# An antibody Fv against a Flavobacteriaceae four helix bundle protein

The target is a four helix bundle protein from Flavobacteriaceae: MSLVTDIYKEVKIFPSDELYALTSQIKRSATSIPSNIAEGYGREGTKDYLRFLNIALSSLFELQTQIEIAHNLKFLKEENFNKLYENTREIERMFTSFIKKINV

The starting Fv, with its heavy chain (HC) and light chain (LC) each numbered sequentially: VH: EVQLVQSGAEVKKPGSSVKVSCKASGGDFLFVPFSWVRQAPGQGLEWMGVILPIIDNIDYAQKFQGRVTITADESTSTAYMELSSLRSEDTAVYYCARADPTKDVRGLPYWGQGTLVTVSS VL: NFMLTQPHSVSESPGKTVTISCTRSSGSIGSNPVQWYQQRPGSAPTTVIYRNTNRPSGVPDRFSGSIDSSSNSASLTISGLKTEDEADYYCQSSESGTKYTVFGGGTKLTVL

Predicted starting complex, target first:
């Protein structure tokens, strides 16, 4: 949840001509992560939870690529990019660790 | 091993609030749901609500809606339940319980030791 | 919302078999998995059956669970009763698409 709110704060300062392209894609990827976790949690069993967790993880990878693009286009300061990217890597490690545990 | 250690017994006056803690160790915290369940003396188990910490997703039993607040603190791996406007019928043992999603996301195989909350004037 | 109804008490002699029922008031019993918990006085509940029929590690195979669509109920069956089986037993299930959880009213098992 804190990652999503941080993303929304950062994209507000993006140039308006990028509002539809990169900003929209970043917002979609960022909100897809908690939405898929909630969807999988709302389902009946561990297989459904695992399936939606993998979808959420895919959205996290997509978000990582998109914030790298924003950084390369200089929409993000180096410090803000590093903080956001490391947050996504920490969440990625938590996802993969948990998915590995429940996939046994 | 998964352990849930709850805060100690409390004695409260009617109209006040109580906040019970549940520290999780030896297992996952963020991706597993934590429920709060109470049991009045001589009575059955009563589900109060649940939190999934990673997304701060919370549901309350309708009976407690408006009086109960469930939260989680990732940094301490601790879940909390706060019950306000206490009445004598809120005297109960309050349990936290954790799911094991390798088996069942909705089941509660791990329980804390329970926290006795006594509401008396 | 739905209710799970259990008999208030059951009793049986050591070595015999007892069945505790858990009837769901609305929706199908088979649409959401049923768990069973054992609670001894002064202790937290422990799981004896999860997902209708499965036993956690350490639970004797004399504990078994089943569901019956025709009566819309789940059952906990304990064979070869021992005096240590004397406890309260609760069934538990949920609603599909929500996180709402319901416990049955509980059954006091007495082993005479």
């Amino acid at each position: 949840m804190s990652l999503v709110t941080d993303i929304y704060k950062e994209v507000k300062i993006f140039p308006s001509d990028e509002l539809y392209a990169l900003t929209s894609q970043i917002k979609r990827s960022a909100t897809s992560i908690p939405s898929n976790i909630a969807e999988g949690y709302g389902r009946e069993g561990t297989k459904d939870y695992l399936r939606f967790l993998n979808i959420a993880l895919s959205s996290l990878f997509e978000l990582q690529t998109q914030i790298e693009i924003a950084h390369n286009l200089k929409f993000l300061k180096e410090e803000n990019f590093n903080k956001l990217y490391e947050n996504t890597r920490e969440i990625e490690r938590m996802f993969t660790s948990f998915i590995k545990k429940i996939n046994v | 091993e998964v352990q849930l250690v709850q805060s100690g017994a409390e004695v409260k006056k009617p109209g006040s609030s109580v906040k019970v803690s549940c520290k999780a160790s030896g297992g996952d915290f963020l991706f597993v749901p934590f429920s709060w369940v109470r049991q009045a003396p001589g009575q059955g188990l009563e589900w109060m609500g649940v939190i999934l910490p990673i997304i701060d997703n919370i549901d309350y039993a309708q009976k407690f809606q408006g009086r109960v607040t469930i939260t989680a603190d990732e940094s301490t791996s601790t879940a909390y339940m706060e019950l306000s406007s206490l009445r004598s019928e809120d005297t109960a043992v309050y349990y936290c319980a954790r799911a094991d999603p390798t088996k069942d996301v909705r089941g509660l195989p791990y329980w804390g030791q329970g926290t006795l909350v006594t509401v008396s004037s | 919302n739905f209710m799970l109804t259990q008999p208030h008490s059951v009793s049986e002699s050591p070595g015999k078999t007892v069945t505790i029922s858990c009837t769901r008031s609305s929706g199908s019993i088979g649409s959401n998995p049923v768990q069973w918990y054992q609670q001894r006085p002064g202790s937290a509940p422990t799981t004896v059956i999860y997902r209708n029929t499965n036993r956690p590690s350490g639970v004797p195979d004399r504990f078994s669970g089943s569901i019956d669509s025709s009566s819309n109920s789940a059952s906990l069956t304990i064979s070869g009763l021992k005096t240590e089986d004397e406890a309260d037993y609760y069934c538990q299930s949920s609603e599909s698409g929500t996180k709402y959880t319901v416990f049955g009213g509980g059954t006091k098992l007495t082993v005479l």

All structures and outcomes here are computed predictions, plausible but unverified by measurement.

## Heavy-chain loops around target Tyr41

Could you tell me whether HC Pro33→Gly + HC Ile58→Lys improves affinity for the target?

Result: No, predicted affinity is steady. Proline rests against target Tyr41, which glycine only grazes, and HC position 58 makes no lasting contact either way. Target Glu44 trades a hydrogen bond with LC Asn32 for a salt bridge with LC Arg51. The start remains the best design so far.

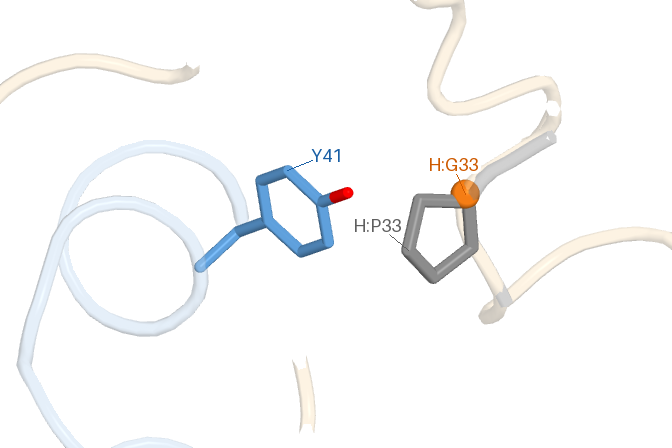
HC Pro33→Gly beside target Tyr41, with the old side chain gray, the new one orange and the target blue. Each close-up shows one of several predicted models, with close polar atoms joined by dashes; the text counts only contacts that most of the models share.

What is the expected binding outcome of HC Pro33→Ala + HC Pro101→Leu?

Result: Probably greatly diminished binding. HC Pro33 meets target Tyr41, while HC Pro101 lies against target Tyr49, Phe98 and Ile102 and hydrogen-bonds through its backbone to target Thr46. The mutant cannot be placed reliably on the target, so neither replacement can be singled out. Both are dropped.

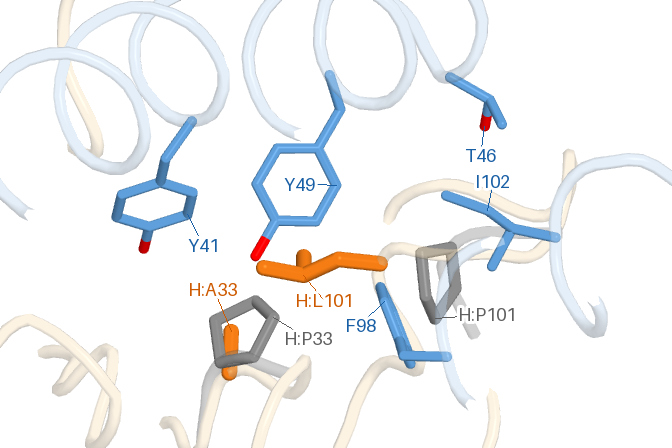
HC Pro33→Ala + HC Pro101→Leu laid onto the earlier pose, with target Tyr41, Thr46, Tyr49, Phe98 and Ile102.

Would ordering HC Leu30→Ile + HC Leu52→Phe give me a better binder than I have now?

Result: No, the prediction is a much worse binder. The leucines touch target Met94 and Tyr41, respectively. Both replacements are hydrophobic too, so shape may matter, but there is no trustworthy pose to inspect. The leucines stay.

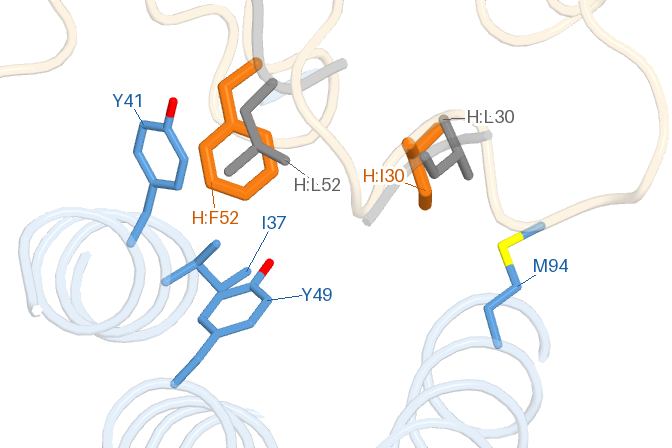
HC Leu30→Ile + HC Leu52→Phe with target Ile37, Tyr41, Tyr49 and Met94.

Is binding impaired by HC Arg106→Gly?

Result: Not at all; it is predicted to be enhanced. Arginine hydrogen-bonds to the backbone of target Tyr41, whereas glycine makes no persistent contact. However, HC Thr102 now reaches target Phe98, and the HC Lys103 backbone bonds to target Thr46. A small, flexible residue may let CDR-H3 settle more comfortably. This mutant becomes the best design so far.

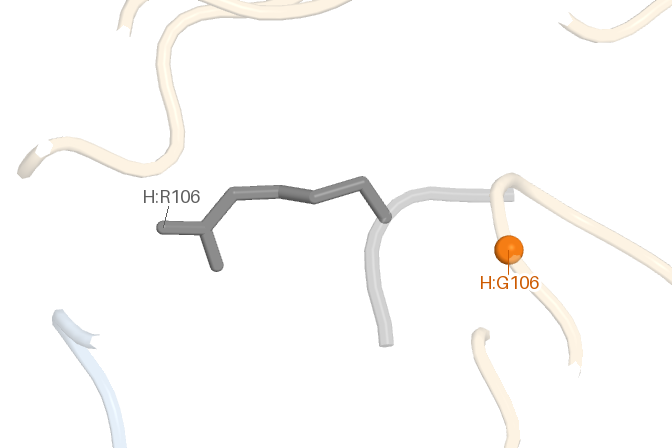
HC Arg106→Gly, with the old binder laid onto the new pose.

## The target stretch from Pro34 to Glu44

What is your verdict on HC Ile55→Asn + LC Pro33→Leu: a help, a hindrance, or neither?

Result: A predicted hindrance, so neither is kept. Isoleucine covers target Met1, Pro34, Ile37 and Ala38. Asparagine adds a hydrogen bond to the Pro34 backbone but gives up Met1 and Ala38. LC Leu33 gains packing and a backbone hydrogen bond with target Glu44, which proline only brushes. The lost hydrophobic coverage may outweigh these gains.

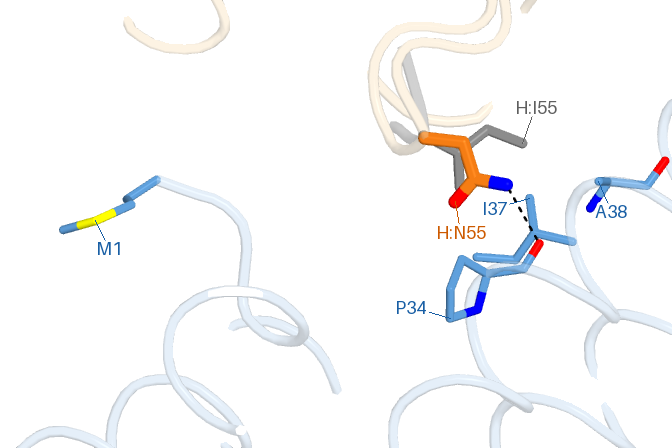
HC Ile55→Asn with target Met1, Pro34, Ile37 and Ala38.

Does HC Pro33→Gly + LC Ser94→Tyr improve affinity?

Result: Yes, modelled affinity improves, and both are carried forward. Glycine again loosens contact with target Tyr41, and tyrosine, like serine, only skims target Glu44. LC Thr98 and Lys99 gain hydrogen bonds to the backbones of target Gly42 and Arg43, although LC Asn32 loses its bond to Glu44. The benefit may be indirect and cannot be assigned to either replacement here.

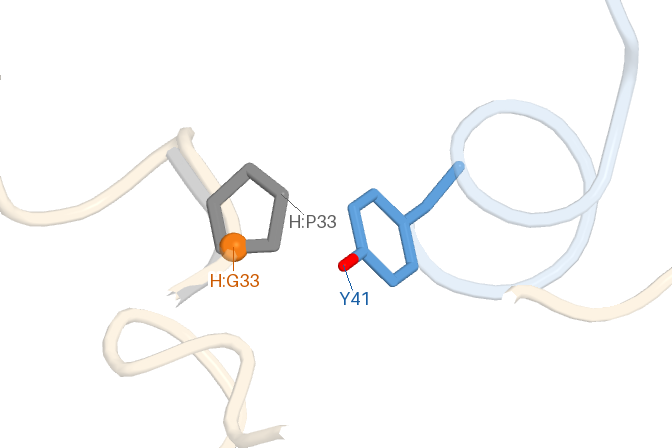
HC Pro33→Gly next to target Tyr41.

What binding outcome is expected from HC Gly106→Arg?

Result: Probably sharply diminished binding. Unlike glycine, the restored arginine leans on target Tyr41, but HC Asp28 loses its salt bridge to target Lys101 and HC Pro101 leaves target Tyr49. Bulk here seems to disturb the wider interface, so glycine stays.

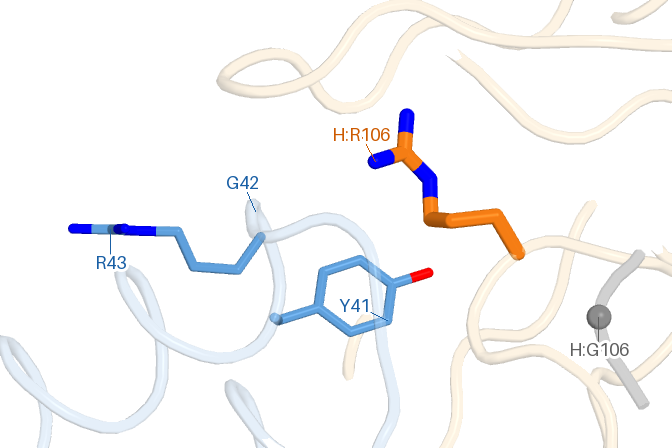
HC Gly106→Arg with target Tyr41, Gly42 and Arg43, the old binder laid onto the new pose.

Would HC Val50→Tyr + LC Pro33→Tyr give me a better binder?

Result: Yes, a better binder is predicted, and both join the best design so far. LC Tyr33 keeps proline's contact with target Glu44 and adds a backbone hydrogen bond, plausibly because it has the amide hydrogen that proline lacks. HC Tyr50 loses valine's faint contact with target Tyr41. Elsewhere, HC Asp104 bonds to target Thr46 and LC Asn32 regains its bond to Glu44. Each tyrosine's share is unknown.

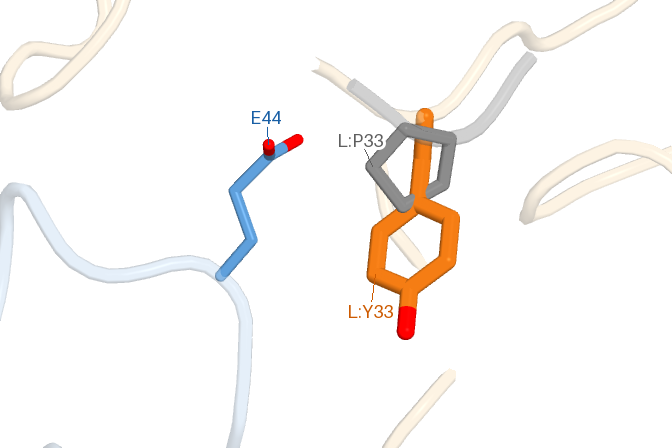
LC Pro33→Tyr beside target Glu44.

## The target patch at Phe98, Lys101 and Ile102

Is binding impaired by HC Asp28→Trp + HC Thr102→His?

Result: Yes, predicted binding is severely impaired. Tryptophan still touches target Phe98 and Lys101 but, being uncharged, forfeits the salt bridge. Threonine fits against target Phe98, Lys101 and Ile102, while histidine keeps only Ile102. Either loss could matter, and the mutant is discarded.

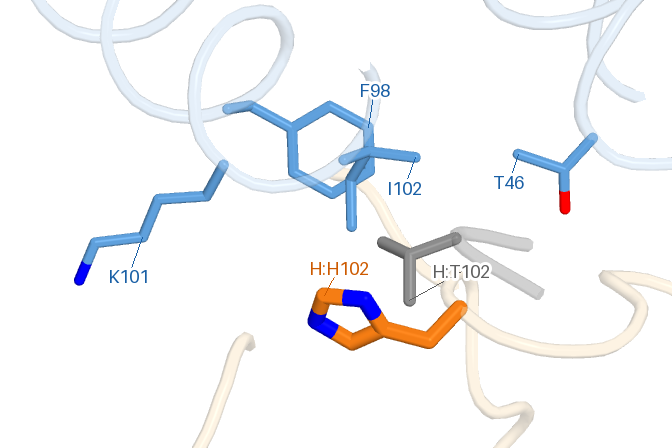
HC Thr102→His with target Thr46, Phe98, Lys101 and Ile102.

Is HC Thr102→Arg a help, a hindrance, or neither?

Result: A large hindrance to computed binding. Arginine also keeps target Ile102 while losing Phe98 and Lys101. A long, positive side chain probably suits this spot beside a lysine less well than compact threonine, which is retained.

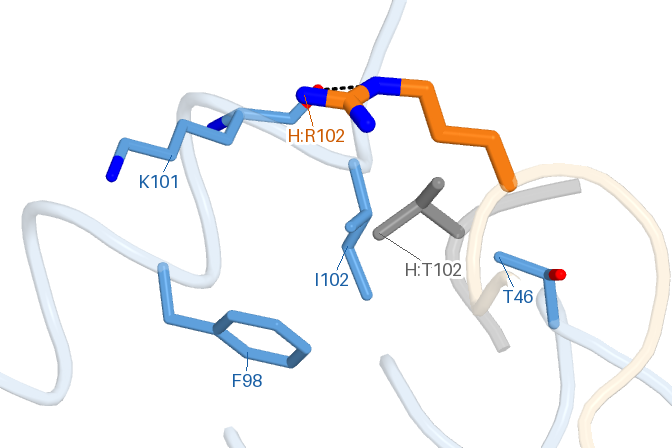
HC Thr102→Arg with target Thr46, Phe98, Lys101 and Ile102.

## Target Tyr41 and the turn toward Thr46

Could you tell me whether HC Ala99→Ser + LC Gly97→Ser improves affinity?

Result: No, predicted affinity drops. HC Ser99 hydrogen-bonds to target Tyr41, which alanine hardly reaches, while LC Ser97 loses glycine's light touch on target Gly42. HC Val32, Ile55 and Pro101 lose contact with target Phe98, Met1 and Tyr41, respectively. The new bond apparently fails to repay the lost packing, and neither serine is kept.

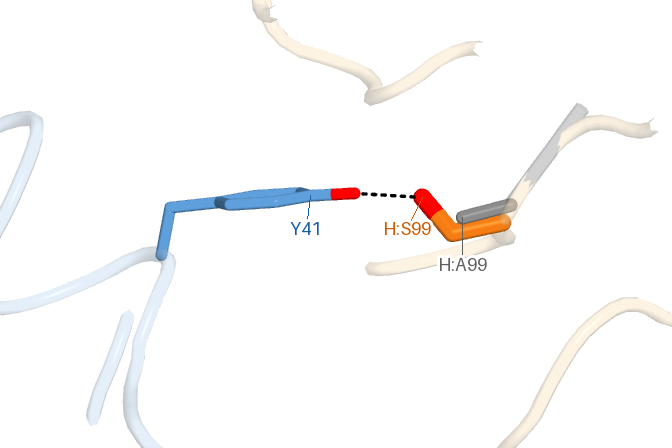
HC Ala99→Ser beside target Tyr41.

What is the expected binding outcome of HC Gly33→Pro?

Result: Probably much diminished binding. Glycine by now makes a backbone hydrogen bond to target Tyr41, which proline exchanges for packing. Bonds from HC Asp104 and LC Thr98 to the target backbone also disappear. Glycine stays, although its advantage seems to depend on its surroundings, since it brings no gain alongside HC Lys58 in the starting design.

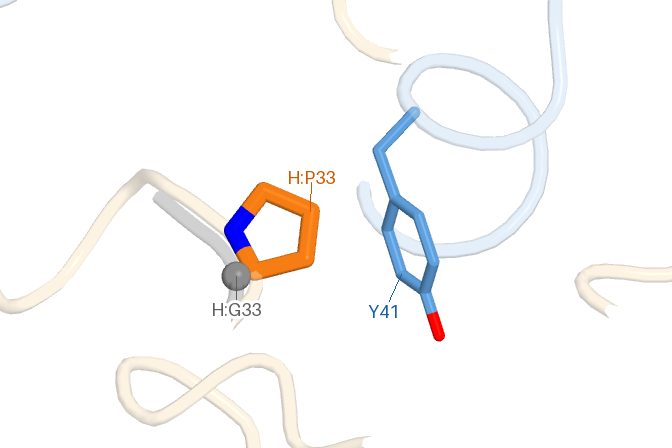
HC Gly33→Pro beside target Tyr41.

Would ordering LC Gly97→Pro give me a better binder?

Result: No, a worse binder is expected, so glycine remains. Both residues merely graze target Gly42, and the contacts do not explain the drop. Proline may restrict the backbone next to LC Thr98 and Lys99.

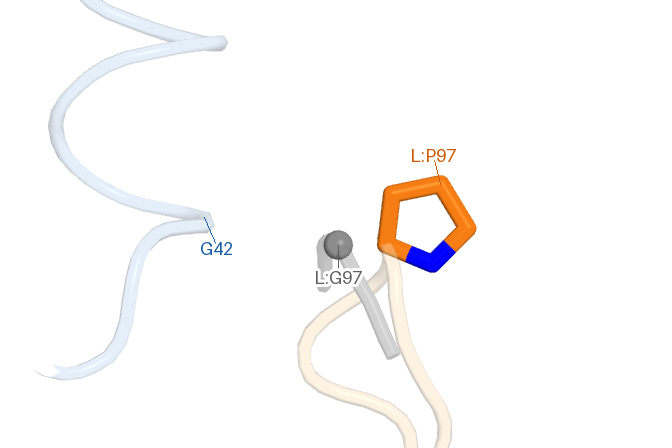
LC Gly97→Pro beside target Gly42.

Does HC Thr102→Glu + HC Asp104→Phe impair binding?

Result: Yes, modelled binding is badly impaired. Glutamate leaves target Phe98, Lys101 and Ile102 for Thr46. Phenylalanine, with no polar side-chain group, loses aspartate's hydrogen bonds to Thr46. The light chain also loses bonds to target Gly42 and Glu44. The blame cannot be divided, and both are dropped.

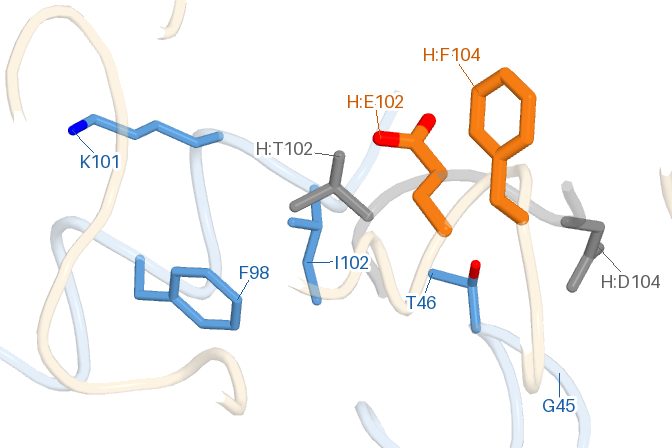
HC Thr102→Glu + HC Asp104→Phe with target Gly45, Thr46, Phe98, Lys101 and Ile102.

What is your verdict on HC Gly33→His + LC Tyr94→Pro: a help, a hindrance, or neither?

Result: A major predicted hindrance, so neither is adopted. Histidine keeps the backbone bond to target Tyr41 and adds packing and a side-chain hydrogen bond. Proline, like tyrosine, scarcely meets target Glu44. Yet HC Ile55 loses target Met1 and LC Thr98 loses target Gly42. Histidine's bulk or proline's rigidity could be responsible.

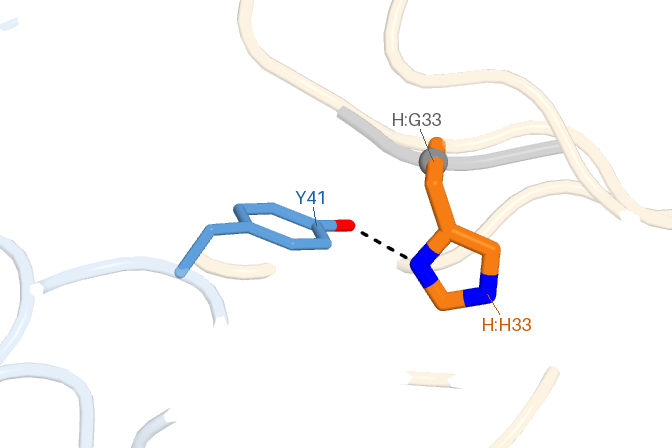
HC Gly33→His beside target Tyr41.

## The whole interface

The overall best design carries HC Pro33→Gly + HC Val50→Tyr + HC Arg106→Gly + LC Pro33→Tyr + LC Ser94→Tyr. It has a confidently modelled interface and is predicted to bind far better than the start.

Its sequence: VH: EVQLVQSGAEVKKPGSSVKVSCKASGGDFLFVGFSWVRQAPGQGLEWMGYILPIIDNIDYAQKFQGRVTITADESTSTAYMELSSLRSEDTAVYYCARADPTKDVGGLPYWGQGTLVTVSS VL: NFMLTQPHSVSESPGKTVTISCTRSSGSIGSNYVQWYQQRPGSAPTTVIYRNTNRPSGVPDRFSGSIDSSSNSASLTISGLKTEDEADYYCQSYESGTKYTVFGGGTKLTVL

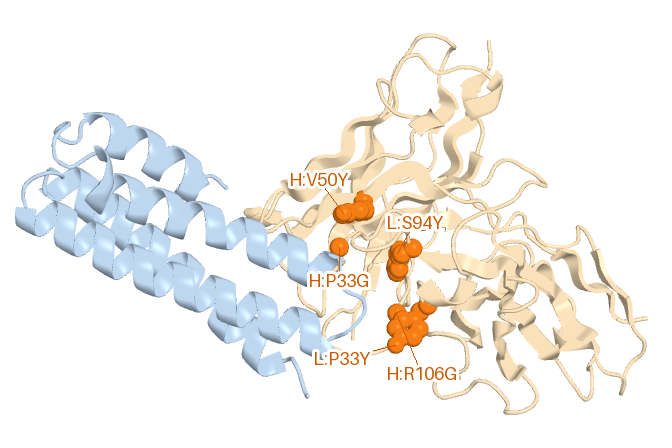
The final complex, with the target pale blue, the binder pale orange and side chains that differ from the start as orange spheres.

The predictions favor hydrophobic coverage of the target's helices: HC Phe31 against Leu53, Met94, Phe95 and Phe98, HC Leu30 against Met94, HC Leu52 and Pro101 against Tyr41, and HC Ile54 and Ile55 around Ile37. Beside target Lys101, they favor acidic HC Asp28 and compact HC Thr102.

From target Tyr41 to Thr46, they favor hydrogen bonds, many involving backbone atoms, from HC Gly33 and Asp104 and from LC Asn32, Tyr33, Arg51, Thr98 and Lys99. Glycine is preferred at HC position 106, even without a contact of its own.

In this setting, the predictions disfavor arginine at HC position 106, larger residues at HC position 102, and proline at HC position 33 or LC position 97. They also argue against gaining a hydrogen bond at the cost of established hydrophobic packing.